# A nanobody against a UrcA family protein

The target is a UrcA family protein from Janthinobacterium: MKLVLALLLGLPLLAGAQEKLPADVAKYVENAEMCEHFAGEWDDNDKARQREIIQAIDQSCGAAQRQLKRLHVKYARQPAIKKVIAAHANDAVMSFRIQGKRG

The starting nanobody, numbered sequentially along its chain: QVQLQESGGGLVQAGGSLRLSCAASGYTDGILFMGWYRQAPGKEREFVAAIVLGVFIYYADSVKGRFTISRDNAKNTVYLQMNSLKPEDTAVYYCAAIISDDPDYDYWGQGTQVTVSS

Computed backbone of the complex, before any changes:
Amino acid sequence: MKLVLALLLGLPLLAGAQEKLPADVAKYVENAEMCEHFAGEWDDNDKARQREIIQAIDQSCGAAQRQLKRLHVKYARQPAIKKVIAAHANDAVMSFRIQGKRG
Amino acid sequence: QVQLQESGGGLVQAGGSLRLSCAASGYTDGILFMGWYRQAPGKEREFVAAIVLGVFIYYADSVKGRFTISRDNAKNTVYLQMNSLKPEDTAVYYCAAIISDDPDYDYWGQGTQVTVSS
């Protein structure tokens, strides 16, 4: 069994899971994936890049969390879509916290 | 206006420990970043450790396993516990913050001197 064949077969399963996604769920998935990506990224030597990562985490993780709360309710009676929403509630999305105002 | 107040610096023997504190005040919106940079004489300021969005913690490779950043949620204060200190940790340590209402602006403290003698 060749590794190339396994990669090709893996794509149909992922594609099948996304073929019927509503636009709002697809956008949530994009944000959740960006959240996970940037939360695992850091650059010790580049302050400008550090700022970009911080802003990307804030934007993508924040959006994903807000979307998750809304979409969980909206698609509560659509099991296939609920499964996709839950699958993308990754550790970074779930750990993200918006700090309250203090001052 | 936003203010950052550092404390806890000093002179310590190699192998010793220090705990730095940075208290933030005067902000009206969320804190995106609070962390520490350091600058040794004749060197560029370098990243040490930070808490991003209150939960994501990053360390420079040179301090991993020796330094721990933590936060007191009630006081909006971050701490840097520095263990197993080496002479090369000698620097002025600066607290820095980014606030969500102006995410392109860095707030800096005045700095606190850490000196590690052999």
């Amino acid at each position: 069994m060749k590794l190339v064949l396994a990669l090709l077969l893996g794509l149909p399963l992922l594609a099948g899971a996304q073929e019927k996604l509503p636009a709002d769920v697809a956008k949530y998935v994009e944000n959740a994936e960006m959240c996970e990506h940037f939360a695992g990224e850091w650059d010790d030597n580049d302050k400008a890049r550090q700022r970009e990562i911080i802003q990307a985490i804030d934007q993508s993780c924040g959006a994903a969390q807000r979307q998750l709360k809304r979409l969980h309710v909206k698609y509560a009676r659509q099991p296939a879509i609920k499964k996709v929403i839950a699958a993308h509630a990754n550790d970074a999305v779930m750990s993200f916290r918006i700090q309250g105002k203090r001052g | 206006q936003v203010q950052l107040q550092e404390s806890g610096g000093g002179l310590v023997q190699a192998g010793g420990s220090l705990r730095l504190s940075c208290a933030a005040s005067g902000y009206t919106d969320g804190i995106l970043f609070m962390g520490w940079y350091r600058q040794a004489p004749g060197k560029e300021r370098e990243f040490v450790a930070a808490i991003v969005l209150g939960v994501f913690i990053y360390y420079a490779d040179s301090v991993k396993g020796r330094f721990t950043i933590s936060r007191d949620n009630a006081k909006n204060t971050v701490y840097l516990q520095m263990n197993s200190l080496k002479p090369e940790d000698t620097a002025v340590y600066y607290c820095a913050a980014i606030i969500s209402d102006d995410p392109d602006y860095d707030y800096w403290g005045q700095g606190t001197q850490v000196t590690v003698s052999s």

All structures and changes in binding described here are computed predictions, unconfirmed by measurement.

## Across the three CDR loops

Carrying Asp29→Leu, the binder is predicted to attach less firmly than the starting design. In CDR1, the aspartate only grazes target Lys101, whereas leucine lies against target Lys101 and Arg102. The added contact does not explain the loss, and Asp29 stays.

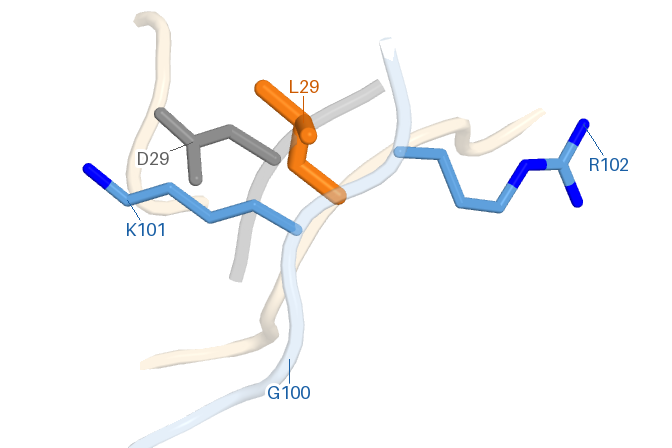
Asp29→Leu beside target Gly100, Lys101 and Arg102, with the old side chain gray, the new one orange and target residues blue. In every panel, a dashed line is a polar contact in that particular model; some don't hold up in repeat predictions, and the text doesn't count them.

The Gly54→Pro/Phe56→Trp variant loses much of its predicted affinity and is dropped. In CDR2, Phe56 occupies a hydrophobic patch formed by target Ala39, Ile57, Ala92 and Phe96. The variant cannot be placed reliably on the target. Proline may restrict the loop, or tryptophan may crowd the patch, but their effects cannot be separated.

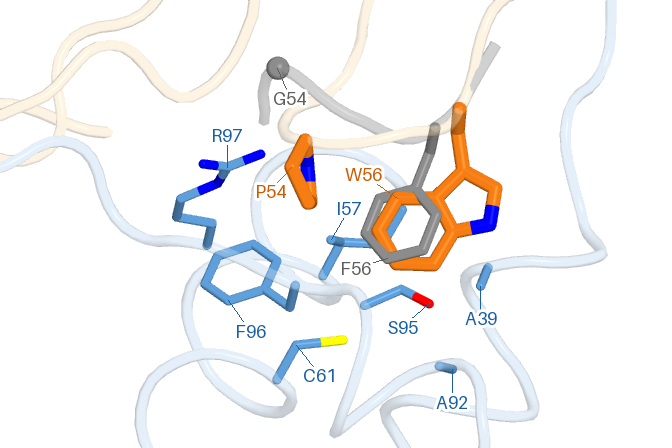
Gly54→Pro/Phe56→Trp with target Ala39, Ile57, Ala92, Phe96 and Arg97.

With Ile99→Leu, computed affinity increases, and this candidate becomes the running best. Neither side chain at this CDR3 position keeps a lasting contact with the target, so any benefit is presumably indirect, perhaps through loop shape.

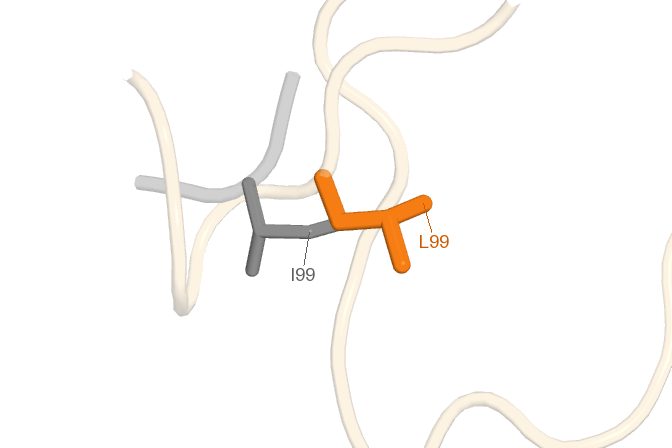
Ile99→Leu, with no target residue near enough to draw.

The binder with Leu53→Gly is predicted to outbind the running best and replaces it. In CDR2, leucine rests against target Ile57, Asp58 and Phe96, and its backbone hydrogen-bonds to target Gln99. Glycine instead forms a backbone-to-backbone hydrogen bond with target Arg97.

Its neighbours adjust: binder Leu32 gains contact with target Asp58 and Phe96, and binder Val52 with target Ile57, while binder Phe33 and Val52 leave target Trp42. Removing the side chain seems to let the backbones meet while nearby residues cover the vacated surface.

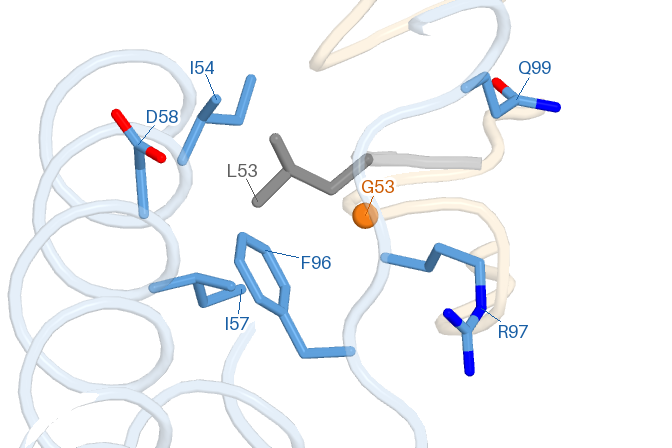
Leu53→Gly with target Ile57, Asp58, Phe96, Arg97 and Gln99.

If Leu32→Val/Gly53→Tyr goes ahead, the running best is expected to remain the better binder, so neither mutation is kept. Binder Leu32 spans target Ile54, Asp58, Phe96 and Ile98, whereas the shorter valine only brushes Ile54. Tyrosine covers much of that surface and hydrogen-bonds to target Asp58, but binder positions 53 and 54 both lose their backbone bonds to target Arg97. The new packing apparently fails to repay these losses.

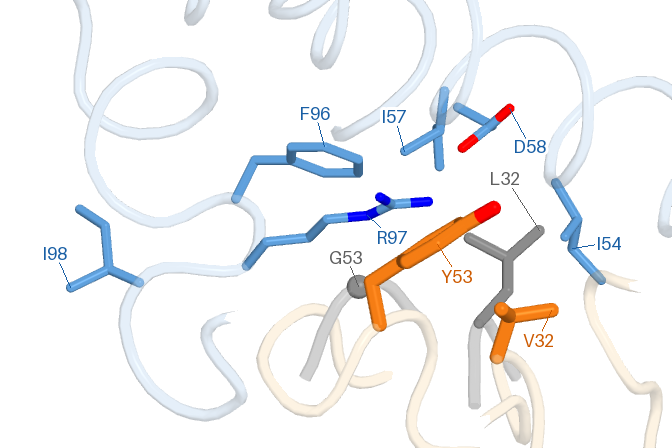
Leu32→Val/Gly53→Tyr with target Ile54, Asp58, Phe96, Arg97 and Ile98.

## The CDR1 edge and the Tyr58 site

The Tyr27→Asp/Tyr58→Trp variant shows far poorer modelled binding and is set aside. Binder Tyr27 skims target Gly100 and Gly103, while aspartate finds no stable partner. Binder Tyr58 lies against target Ala39 and Trp42 and hydrogen-bonds to the Ala39 backbone. Tryptophan keeps that packing, adds target Ile53 and Ile57, and bonds to the backbone of target Glu41 instead. Either the new charge or the larger ring could be responsible; the contacts do not settle it.

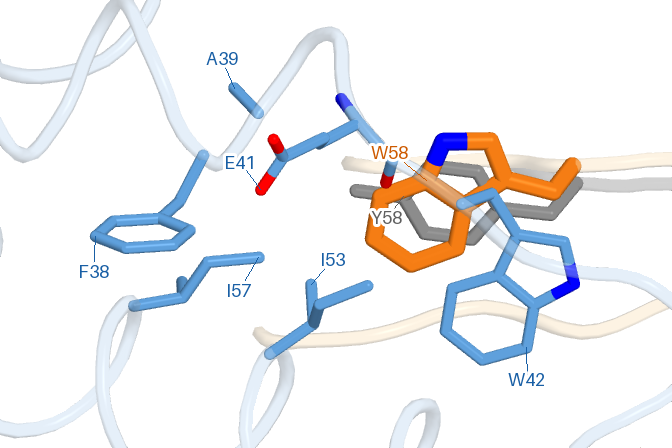
Tyr58→Trp with target Ala39, Glu41, Trp42, Ile53 and Ile57.

Carrying Asp29→Gly, the binder is expected to attach about as firmly as the running best, which is retained. The aspartate has no persistent contact here, and glycine only approaches target Gly100 and Lys101 lightly. The acidic group thus seems dispensable, suggesting that the earlier loss at this position owes more to adding leucine than to removing charge.

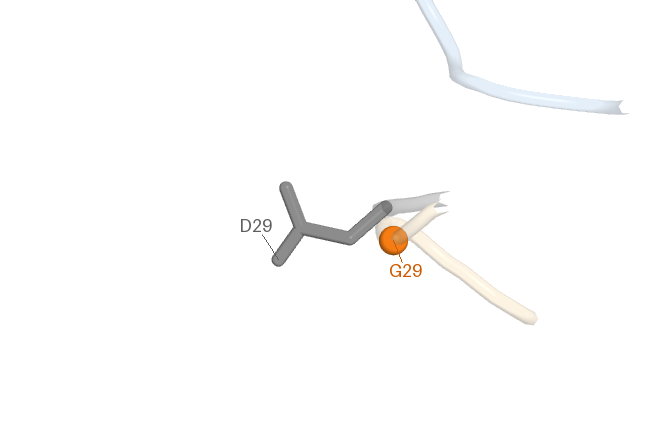
Asp29→Gly, with no target residue within drawing range.

The Gly30→Ser/Val55→Ile variant loses predicted affinity and is not kept. Binder Gly30 sits loosely beside target Ile98, Gln99 and Gly100; serine presses on Ile98 and hydrogen-bonds to the Gln99 backbone. At binder position 55, either side chain meets target Ser95. Elsewhere, binder Tyr27 gains target Arg102 and binder Ser100 loses target Ile98, so the new serine may partly just displace an existing contact.

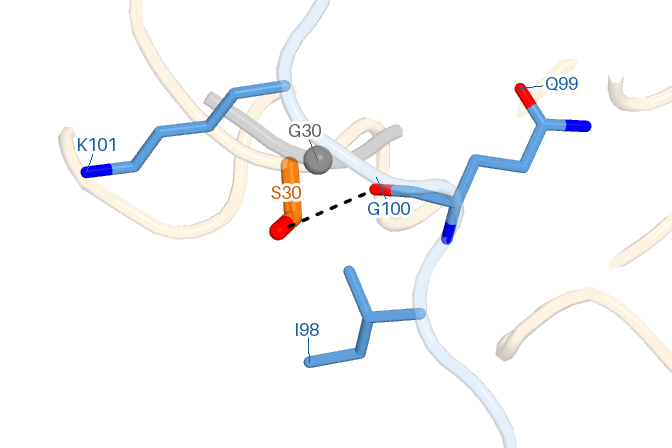
Gly30→Ser with target Ile98, Gln99, Gly100 and Lys101.

## CDR2 and CDR3 along the target's helices

With Tyr58→Asp/Asp106→Pro, computed affinity falls sharply, and the candidate is discarded. No dependable bound arrangement emerges. The pair removes both the ring that meets target Ala39 and Trp42 and the CDR3 carboxylate that forms salt bridges with target Lys47 and Arg51. Either loss could matter, as could the rigidity of proline.

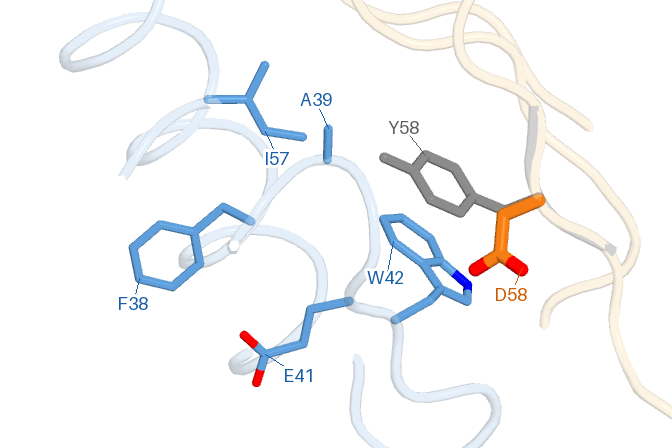
Tyr58→Asp, laid onto the earlier design's pose, with target Ala39, Glu41 and Trp42.

The binder with Leu99→Gln roughly matches the running best in predicted affinity, and leucine stays. Neither residue holds a contact with the target. Since a polar side chain serves about equally well, the earlier gain may come from removing isoleucine's branch next to the backbone.

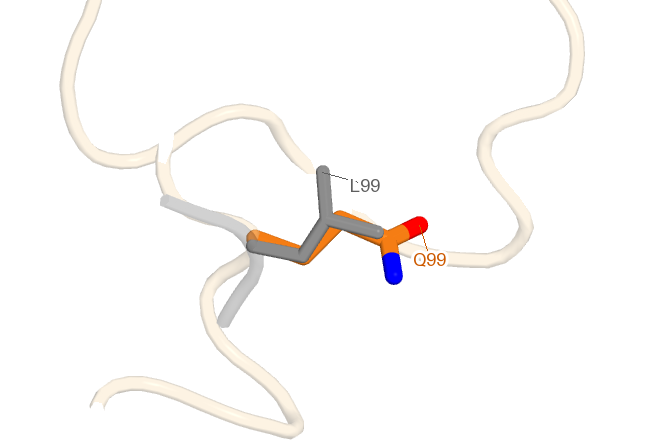
Leu99→Gln, with no target residue close enough to show.

If Tyr58→His goes ahead, the running best is expected to be about matched as a binder, so tyrosine remains. Histidine keeps the contact with target Trp42 but gives up the packing and hydrogen bond at target Ala39. Binder Phe33 and Val52 return to Trp42, and binder Gly30 gains a backbone bond to target Gln99. The Ala39 bond therefore appears replaceable, at least when a ring remains and neighbours compensate.

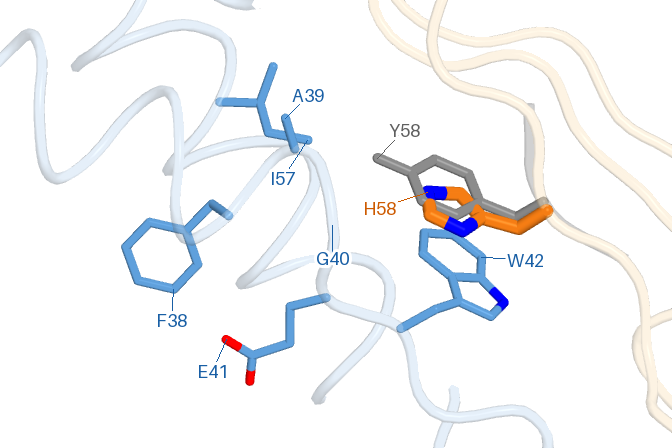
Tyr58→His with target Ala39, Gly40, Glu41 and Trp42.

The Gly53→Tyr/Phe56→Met variant shows much poorer predicted binding and is rejected. Tyrosine again trades the backbone bond to target Arg97 for broad packing and a hydrogen bond to target Asp58, while binder Leu32 loses target Ile54, Asp58 and Phe96. Methionine retains target Ala39 and Ile57 but misses Ala92 and Phe96. Competition with Leu32 and thinner coverage of the hydrophobic patch are both plausible causes.

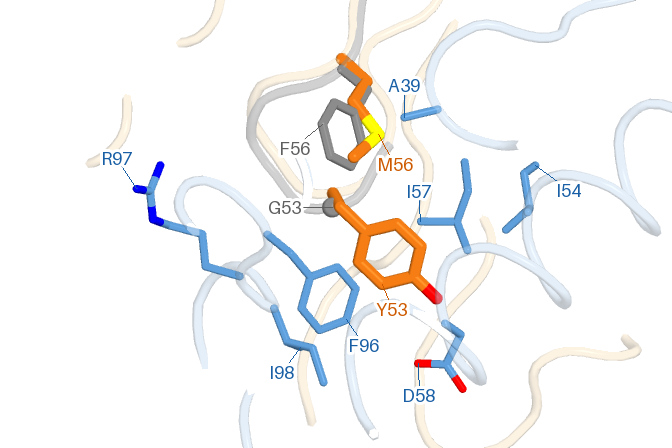
Gly53→Tyr/Phe56→Met with target Ala39, Ile57, Asp58, Phe96 and Arg97.

Carrying Val55→Ala/Pro103→Asp, the binder is predicted to attach more firmly and becomes the running best. Alanine preserves valine's contact with target Ser95. In CDR3, aspartate keeps proline's packing and backbone hydrogen bond with target Gln55 and adds a backbone bond to target Arg51, which binder Asp104 relinquishes. It also lies near the like charge of target Asp58.

Binder Gly30 and Ser100 gain hydrogen bonds to target Gln99 and Asp58 respectively, and binder Phe56 reaches target Cys61. These scattered gains may outweigh the repulsion, though neither mutation can be credited alone.

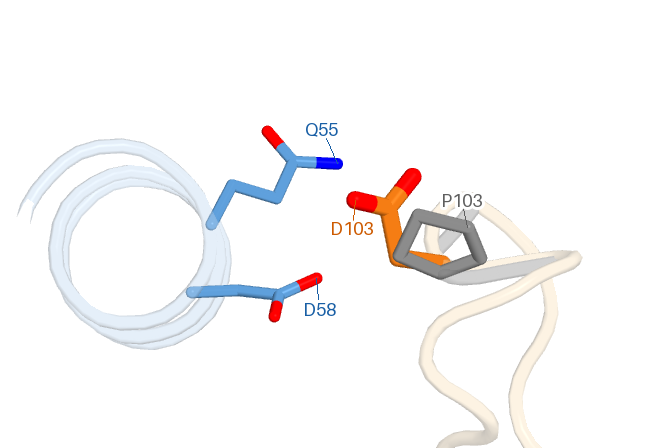
Pro103→Asp with target Gln55 and Asp58.

## Around target Phe96 and Arg51

The Gly53→Leu variant loses modelled affinity, so glycine stays. Leucine regains target Ile57, Asp58 and Phe96 at the expense of the backbone bond to target Arg97. Binder Leu32 loses Asp58 and Phe96, and binder Gly30 its bond to target Gln99. This reversal supports the inference that bulk at binder position 53 obstructs more useful contacts.

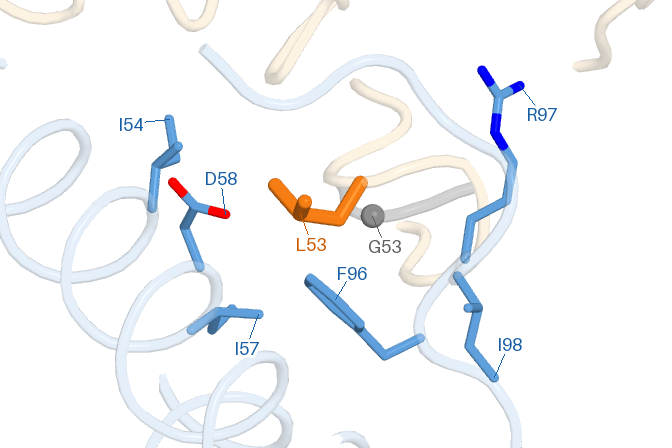
Gly53→Leu with target Ile57, Asp58, Phe96 and Arg97.

With Asp106→His, predicted affinity decreases, and aspartate is retained. Histidine still touches target Arg51, but the salt bridge disappears, along with the backbone bonds from binder Asp103 to target Arg51 and Gln55. The charge pair probably helps hold this stretch of CDR3 against the helix.

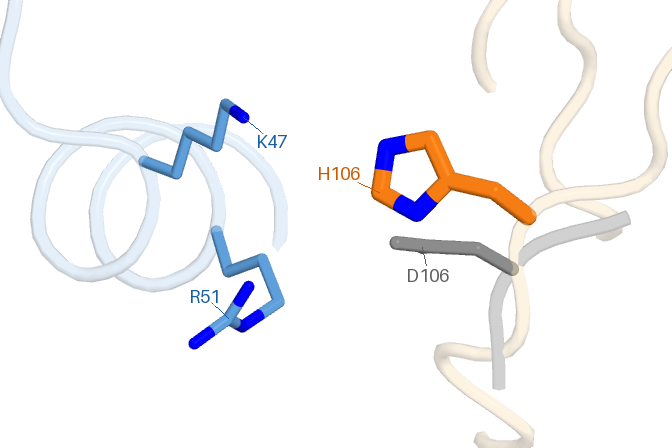
Asp106→His with target Lys47 and Arg51.

The binder with Leu32→Tyr is predicted to underperform the running best by a wide margin and is dropped. Tyrosine keeps target Ile54, Asp58 and Ile98 but loses Phe96. Binder Ile31 gains contacts with target Gln99, while binder Tyr58 loses its packing against target Ala39. The longer, more polar ring may fit this largely hydrophobic site poorly and shift the binder.

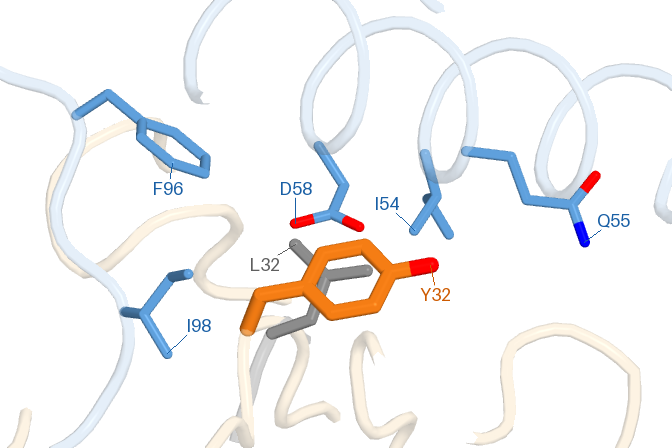
Leu32→Tyr with target Ile54, Asp58, Phe96 and Ile98.

## The whole interface

The overall best carries Leu53→Gly/Val55→Ala/Ile99→Leu/Pro103→Asp and is predicted to bind far better than the starting design, with a confidently modelled interface.

Its sequence: QVQLQESGGGLVQAGGSLRLSCAASGYTDGILFMGWYRQAPGKEREFVAAIVGGAFIYYADSVKGRFTISRDNAKNTVYLQMNSLKPEDTAVYYCAAILSDDDDYDYWGQGTQVTVSS

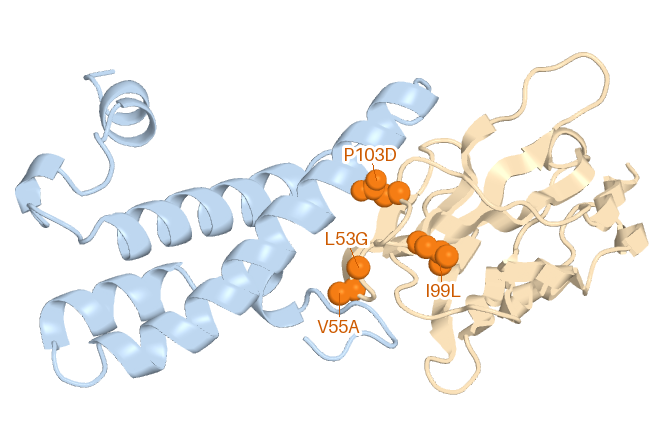
The final complex, with the target pale blue, the binder pale orange and side chains that differ from the start as orange spheres.

The predictions favor a binder that covers the target's hydrophobic surface while bringing its own backbone against target Arg97 and Gln99. On the binder, that means leucine at 32 to reach target Phe96, glycine at 53 to leave room, and an acidic residue at 106 to pair with target Arg51. Tyrosine or histidine at binder position 58 suits target Trp42. Binder Gly54 and Phe56 look worth preserving, and Ala55 with Asp103 is favored, although all four are tested only in paired mutations. Away from direct contact, leucine or glutamine is preferred to isoleucine at binder position 99.

The predictions disfavor bulk at binder position 53, tyrosine at 32, leucine at 29 and loss of the charge at 106. Against this target, a side chain that adds contacts of its own may cost more by displacing those of its neighbours.